# Fitting a nanobody to a winged helix-turn-helix regulator

Our target was a winged helix-turn-helix transcriptional regulator from Bacteroidales, possibly a single domain of it. The site spanned parts of its helices and strands, together with two loops.

Target sequence: MRTEPKPNQNRTKTEQKNQIIDLIRTNVLITRIELAKQLGLHESSVQRRLDALVREGRLHHIGPTNGGSWEVIE

Starting nanobody: QVQLQESGGGLVQAGGSLRLSCAASGTDSTFIIMGWYRQAPGKERELVAGIYSGGNTRYADSVKSRFTISRDNAKNTVYLQMNSLKPEDTAVYYCAAMDESNQDELYWGQGTQVTVSS

Predicted complex (target, then binder):
Amino acid sequence: MRTEPKPNQNRTKTEQKNQIIDLIRTNVLITRIELAKQLGLHESSVQRRLDALVREGRLHHIGPTNGGSWEVIE
Amino acid sequence: QVQLQESGGGLVQAGGSLRLSCAASGTDSTFIIMGWYRQAPGKERELVAGIYSGGNTRYADSVKSRFTISRDNAKNTVYLQMNSLKPEDTAVYYCAAMDESNQDELYWGQGTQVTVSS
């Protein structure tokens, strides 16, 4: 079985990324735990979405590598 | 133990101004973000303004152009200048801060009441 996600799964991940952007934009002090709670995701999934958003240039990570926070790039 | 102490709240006439201060003590830690939330009776707590340690700011749409957030990193203090106040700004205002080393926890102040009379 291929490991590539199906188109519907890509749309779901895209929606989660958009939700994260909206949550951070409206609540810049939102914690990673609260992001996970509001999206109904495990923290590891939230972390993977945050990392993807940084790679895509939609978030900017600020602070130390094993901490810090994220700023939405407008 | 980190403590956040707000000051500067009170009663003010509509159109007036207030300046809130929030000083952090009990740590030498750097706060990656500091900010202000507010909660009016019967409403959920909402972000008012946030400021990153590098100086970038974010504001709720309802307060843009009227409120200005600033910080003094040497004093571990964040300020909220509130101009052109409206009755709908009436709320308890809470200071919040996030340590750069712990993105899973916020520190909160006890809150300061702001009341804007018409």

Numbering runs sequentially along each chain and follows no antibody scheme. Every structure and outcome here was computed rather than measured, with binding predicted from a model's score for the interface.

At the start, the nanobody's three binding loops, CDR1, CDR2 and CDR3, all reached the target, while its framework residues Tyr37 and Leu47 met the target's Asn27 to Leu29 stretch.

## Ile32Pro, Met98Ile and Gln103Pro

The binder's Ile32 lay against target Ile62 and Ser69, and its Met98 against target Leu29 and Thr31. Its Gln103 touched target Arg32, Gly67 and Trp70, hydrogen-bonding to the backbones of the first two.

This candidate was superior by the score and was carried forward. Ile98 kept the same partners, Pro32 added target Gly68, and Pro103 retained the Arg32 bond but lost the one to Gly67. The binder's Asp104 gained packing with target Arg32 and a bond to the backbone of target Ile33, although binder Arg58 lost a salt bridge. Proline restricts the backbone and may have steadied the loops, but no replacement was tested alone.

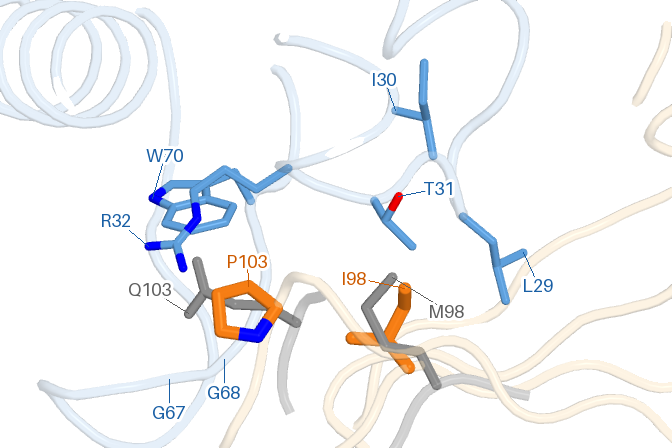
Gln103Pro and Met98Ile, with old side chains gray, new ones orange, and target residues including Leu29, Thr31, Arg32 and Trp70 blue. The close-ups each come from a single predicted structure, whose polar contacts are dashed; some don't hold up in repeat predictions, and the text doesn't count them.

## Pro32Ser and Leu106Tyr

The binder's Pro32 rested on target Ile62, Gly68 and Ser69, and its Leu106 on target Leu29 and Thr31. Replacing both was predicted to impair binding severely. No reliable pose emerged, so a loosened CDR1 or a crowded tyrosine remained guesses.

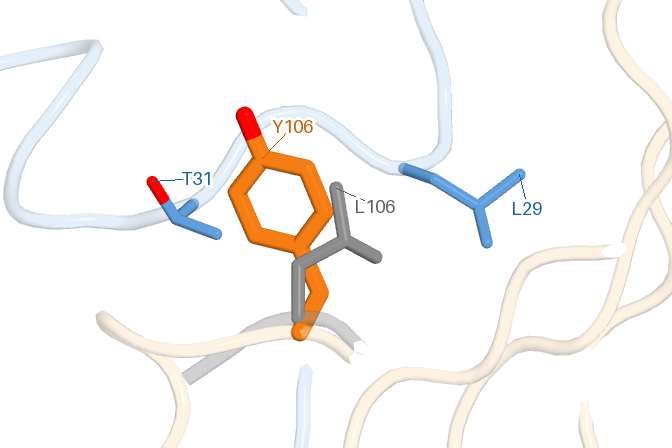
Leu106Tyr, overlaid on the earlier pose, beside target Leu29 and Thr31.

## Thr30Ile, Asn56Ser, Thr57Pro and Glu105Tyr

In CDR2, Asn56 touched and hydrogen-bonded to target Glu71. The binder's Thr30 and Thr57 had no lasting contacts, and its Glu105 grazed target Thr31.

Predicted to improve binding, this candidate became the best design so far. Ser56 kept the hydrogen bond, binder Arg58 now met Glu71 too, and binder Leu47 shifted from target Val28 to Leu29. The other replacements added no contacts. Perhaps a smaller side chain beside a stiff proline helped CDR2 settle.

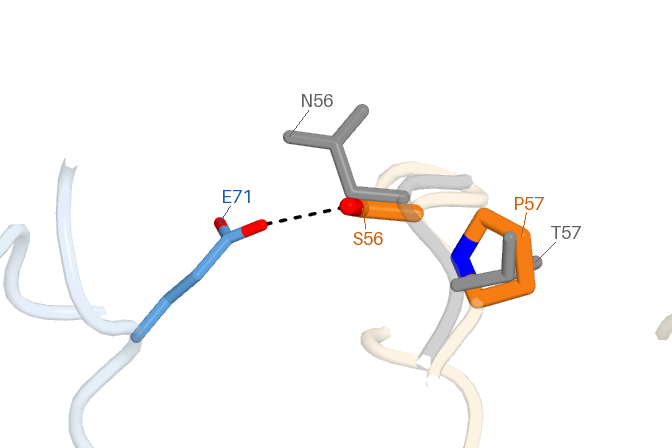
Asn56Ser and Thr57Pro with target Glu71.

## Ser56His and Pro103Glu

The binder's Ser56 bonded to target Glu71, while its Pro103 sat against target Arg32, Gly67 and Trp70. The candidate was far inferior by the score and could not be placed with confidence. Glutamate near arginine might look attractive, but any charge benefit was apparently outweighed.

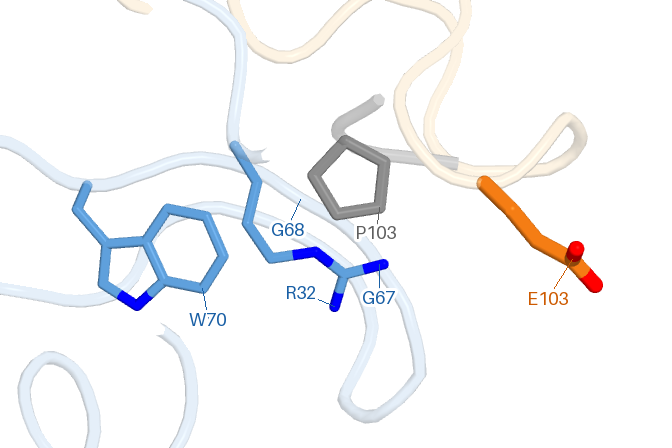
Pro103Glu, overlaid on the earlier pose, near target Arg32, Gly67 and Trp70.

## Ser101Asn and Asp104Gln

In CDR3, Ser101 brushed target Asn66 and Gly67. Nearby, Asp104 formed a salt bridge with target Arg32 and bonded to the backbone of target Ile33, but lay close to the target's negative Glu43.

These replacements were predicted to impair binding greatly, leaving no dependable pose. Neutral glutamine cannot form the salt bridge, which may have mattered more than relieving repulsion.

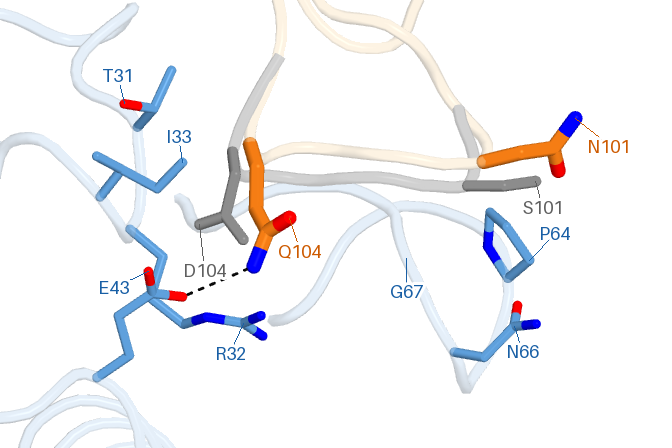
Asp104Gln and Ser101Asn with target Arg32, Ile33, Glu43 and Asn66.

## Gly54Ser and Ser101Arg

Gly54 in CDR2 had no consistent partner, and Ser101 in CDR3 only skimmed target Asn66 and Gly67. This candidate proved superior by the score, and both replacements were kept. Ser54 lightly touched target Glu71, while Arg101 skimmed the same pair as before. Such faint contacts did not explain the gain.

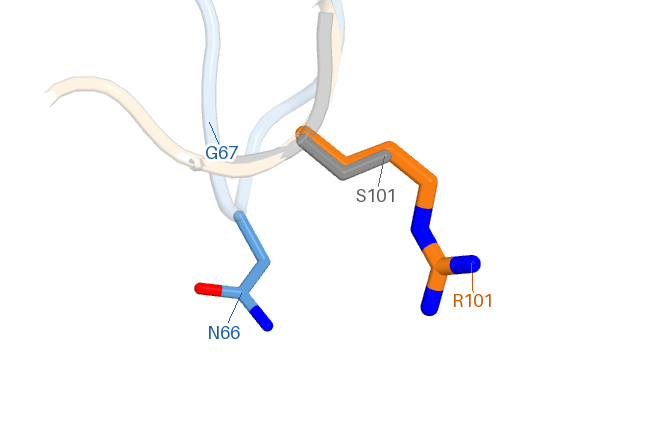
Ser101Arg beside target Asn66 and Gly67.

## Ile33Tyr and Gly50Thr

The binder's Ile33 pressed against target Val28 and Leu29, and its Gly50 just reached Val28. Enlarging both gave a candidate far inferior by the score, with no trustworthy pose. There may have been too little room beside this hydrophobic stretch.

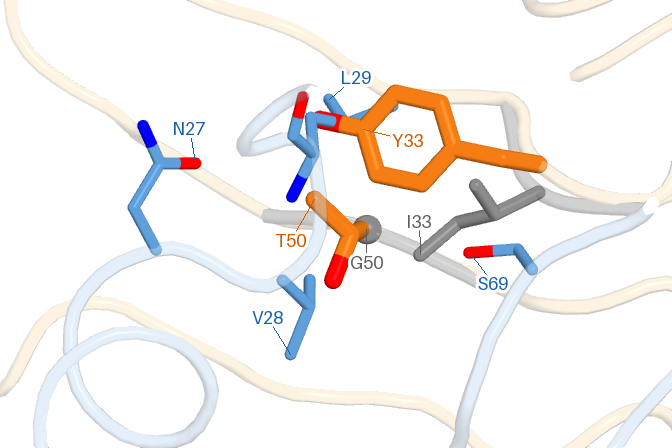
Ile33Tyr and Gly50Thr, overlaid on the earlier pose, near target Val28 and Leu29.

## Ile33Ser and Pro103Lys

Again the binder's Ile33 covered target Val28 and Leu29, and its Pro103 met target Arg32, Gly67 and Trp70. The pair of replacements was predicted to impair binding sharply.

Yet Ser33 made hydrogen bonds to target Val28 and Ser69, and Lys103 added bonds to target Thr65 and Asn66. Meanwhile, binder positions 33 and 47 both lost target Leu29, and binder Ser56 lost its bond to target Glu71. New polar contacts, which compete with water, probably could not repay those losses.

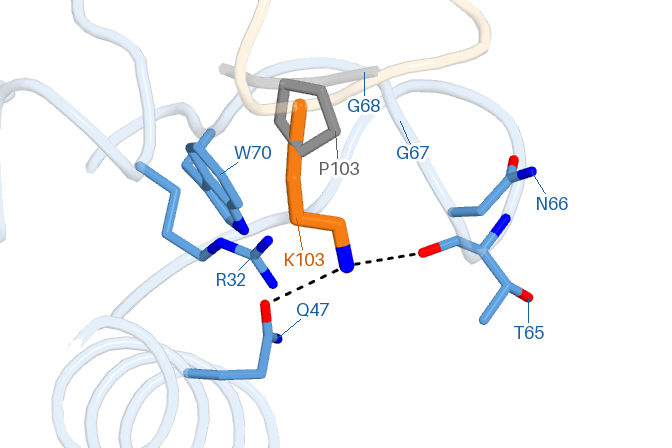
Pro103Lys among target Arg32, Gln47, Thr65, Asn66 and Trp70.

## Ser54Arg, Arg58Asn and Ala97Leu

The binder's Arg58 lay on target Val28 and formed a salt bridge with target Glu71. Its Ser54 and Ala97 grazed target Glu71 and Leu29, respectively. By the score, this candidate was far inferior.

Arg54 bonded to target His60 and Asn58 still touched Val28, but the salt bridge vanished, as did binder Pro103's packing against target Arg32. Losing the charge pair was a plausible cause.

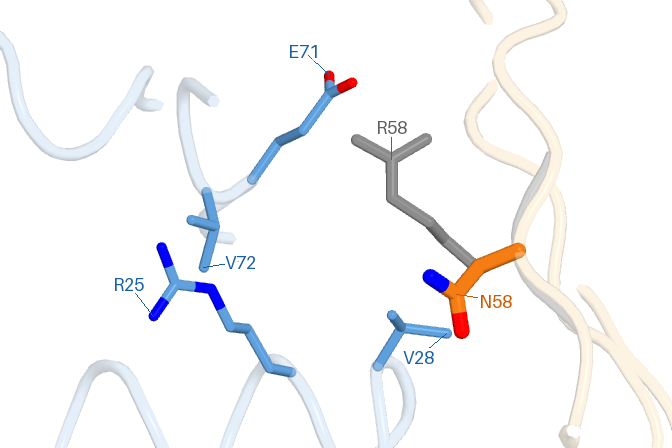
Arg58Asn with target Arg25, Val28, Glu71 and Val72.

## Gly35Arg, Glu100Tyr, Tyr105Arg and Leu106Ile

The binder's Glu100 touched target Pro64 and shared a backbone hydrogen bond with target Gly68. The other three residues only brushed target Leu29 or Thr31. Together, the replacements were predicted to impair binding heavily. The pose was unresolved, so the cause stayed open, though arginine in place of glycine may have crowded Leu29.

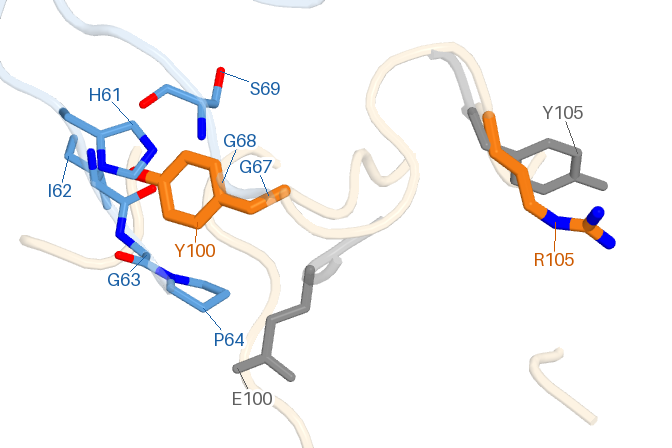
Glu100Tyr and Tyr105Arg, overlaid on the earlier pose, with target Ile62, Pro64 and Gly68.

## Gly50Leu, Tyr52Arg and Ile98Lys

The binder's Tyr52 lay across target Val28, Ile62, Trp70 and Glu71, bonding to the Trp70 backbone. Its Ile98 covered target Leu29 and Thr31, and its Gly50 grazed target Val28. The candidate scored as far inferior and had no convincing placement. Putting two positive charges on largely nonpolar surfaces was probably costly.

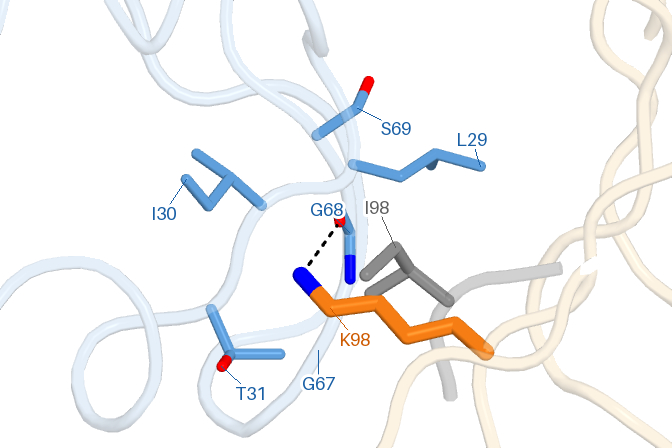
Ile98Lys near target Leu29, Ile30, Thr31 and Ser69.

## Pro32Ile, Pro57Ala and Pro103Gln

Of these binder prolines, Pro32 touched target Ile62, Gly68 and Ser69, Pro103 touched target Arg32, Gly67 and Trp70, and Pro57 had no regular partner. Replacing all three was predicted to impair binding greatly.

Ile32 and Gln103 kept those contacts. However, binder Ile98 lost target Thr31, and binder Asp104 lost the packing and backbone bond it had gained in the first candidate. This suggested that one or more prolines worked by positioning their neighbours.

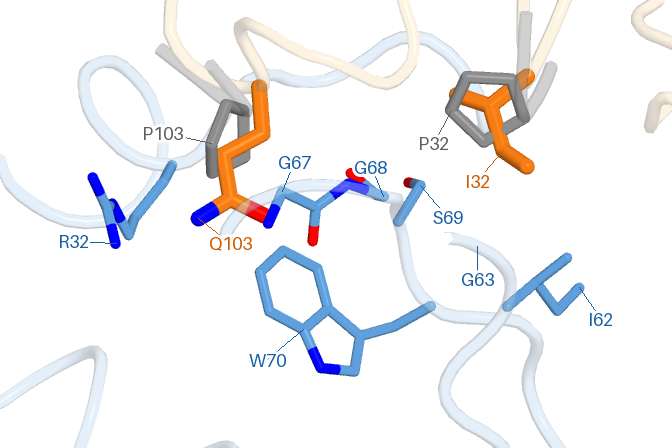
Pro103Gln and Pro32Ile with target Arg32, Ile62, Ser69 and Trp70.

## Ile30Thr, Ile33Pro, Pro57Ala and Glu100Ser

The binder's Ile33 contacted target Val28 and Leu29, and its Glu100 contacted target Pro64 and Gly68. Its Ile30 and Pro57 made no persistent contact. This candidate was far inferior to the best design so far by the score.

Pro33 touched only target Ser69, and Ser100 kept the Gly68 bond but lost Pro64. CDR2 gained hydrogen bonds, but binder Leu47 left Leu29, so lost hydrophobic packing was again a likely contributor.

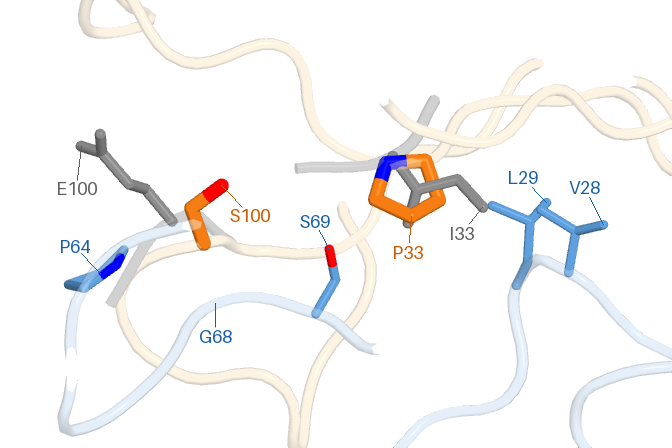
Ile33Pro and Glu100Ser with target Val28, Leu29, Pro64 and Gly68.

## Tyr52Val and Pro103His

Both binder residues touched target Trp70, with Tyr52 bonding to its backbone and Pro103 to that of target Arg32. Their replacement was predicted to impair binding severely, and the complex became uncertain. Valine lacks tyrosine's reach and hydroxyl, although losing the proline could also have been responsible.

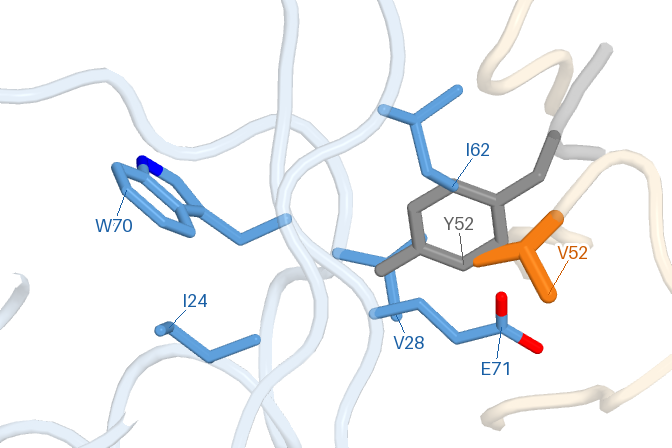
Tyr52Val among target Val28, Ile62, Trp70 and Glu71.

## Gly50Arg, Tyr52Phe, Glu100Tyr and Asp104Gly

The binder's Gly50 skimmed target Val28, its Tyr52 and Glu100 bonded to target Trp70 and Gly68, and its Asp104 paired with target Arg32. The score rated this candidate far inferior, and no reliable pose was found. Removing a hydroxyl and a salt-bridging charge while adding bulk offered several explanations that could not be separated.

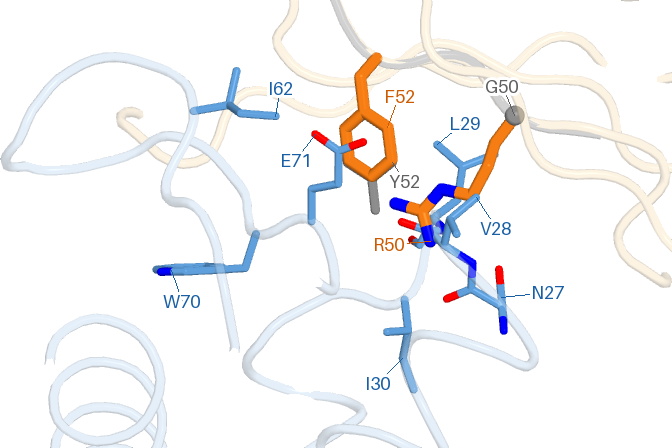
Tyr52Phe and Gly50Arg, overlaid on the earlier pose, near target Val28, Ile62 and Trp70.

## Pro57Thr, Ile98Arg, Arg101Ser and Pro103Leu

The binder's Ile98 rested on target Leu29 and Thr31, and its Pro103 on target Arg32, Gly67 and Trp70. Its Arg101 made only glancing contacts, and its Pro57 none that lasted. These replacements were predicted to impair binding by a wide margin.

Leu103 kept the proline's contacts. Arg98 traded packing for hydrogen bonds to target Ser69 and the backbones of Leu29, Ile30 and Gly68, while binder Leu47 lost Leu29. The bonds probably did not compensate for placing a charge there, and losing two prolines may have added to the cost.

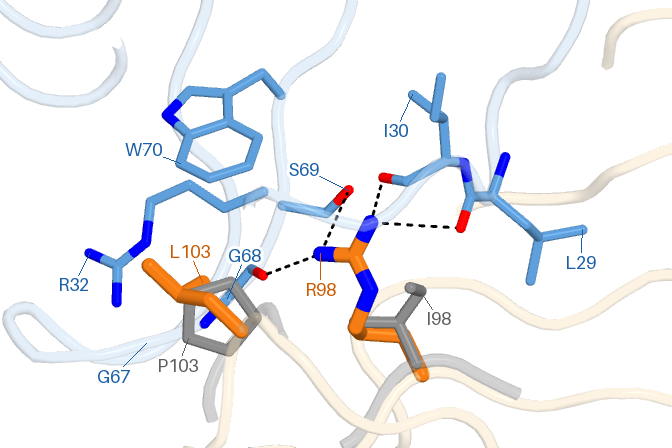
Pro103Leu and Ile98Arg with target Leu29, Arg32, Ser69 and Trp70.

## What this target wanted from a binder

The best design overall came from the Gly54Ser and Ser101Arg candidate, which also carried Thr30Ile, Ile32Pro, Asn56Ser, Thr57Pro, Met98Ile, Gln103Pro and Glu105Tyr. It was far superior to the start by the score, and its interface was predicted with confidence.

Final nanobody: QVQLQESGGGLVQAGGSLRLSCAASGTDSIFPIMGWYRQAPGKERELVAGIYSSGSPRYADSVKSRFTISRDNAKNTVYLQMNSLKPEDTAVYYCAAIDERNPDYLYWGQGTQVTVSS

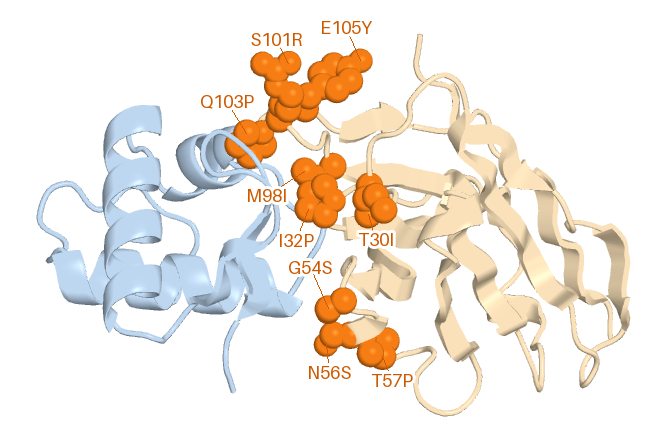
The final complex, with the target pale blue, the binder pale orange, and side chains that differ from the start as orange spheres.

The predictions favored nonpolar cover for target Val28 and Leu29, supplied by binder Ile33, Leu47 and Ile98, with Tyr37 also bonding to target Asn27. In CDR2, they favored tyrosine at 52 for its broad packing and its bond to target Trp70, along with serine at 56 and arginine at 58 facing target Glu71. In CDR3, they favored aspartate at 104 opposite target Arg32, and backbone bonds from positions 100 and 103 to target Gly68 and Arg32. Prolines at binder positions 32, 57 and 103 may have held these contacts in place.

They disfavored candidates that put polar or charged side chains at binder positions 33 or 98, enlarged Gly50, removed those prolines, or replaced Tyr52, Arg58, Glu100 or Asp104. Because replacements always came in groups, each preference remained an inference. Still, extra hydrogen bonds repeatedly failed to rescue predicted binding when packing around target Leu29 was lost.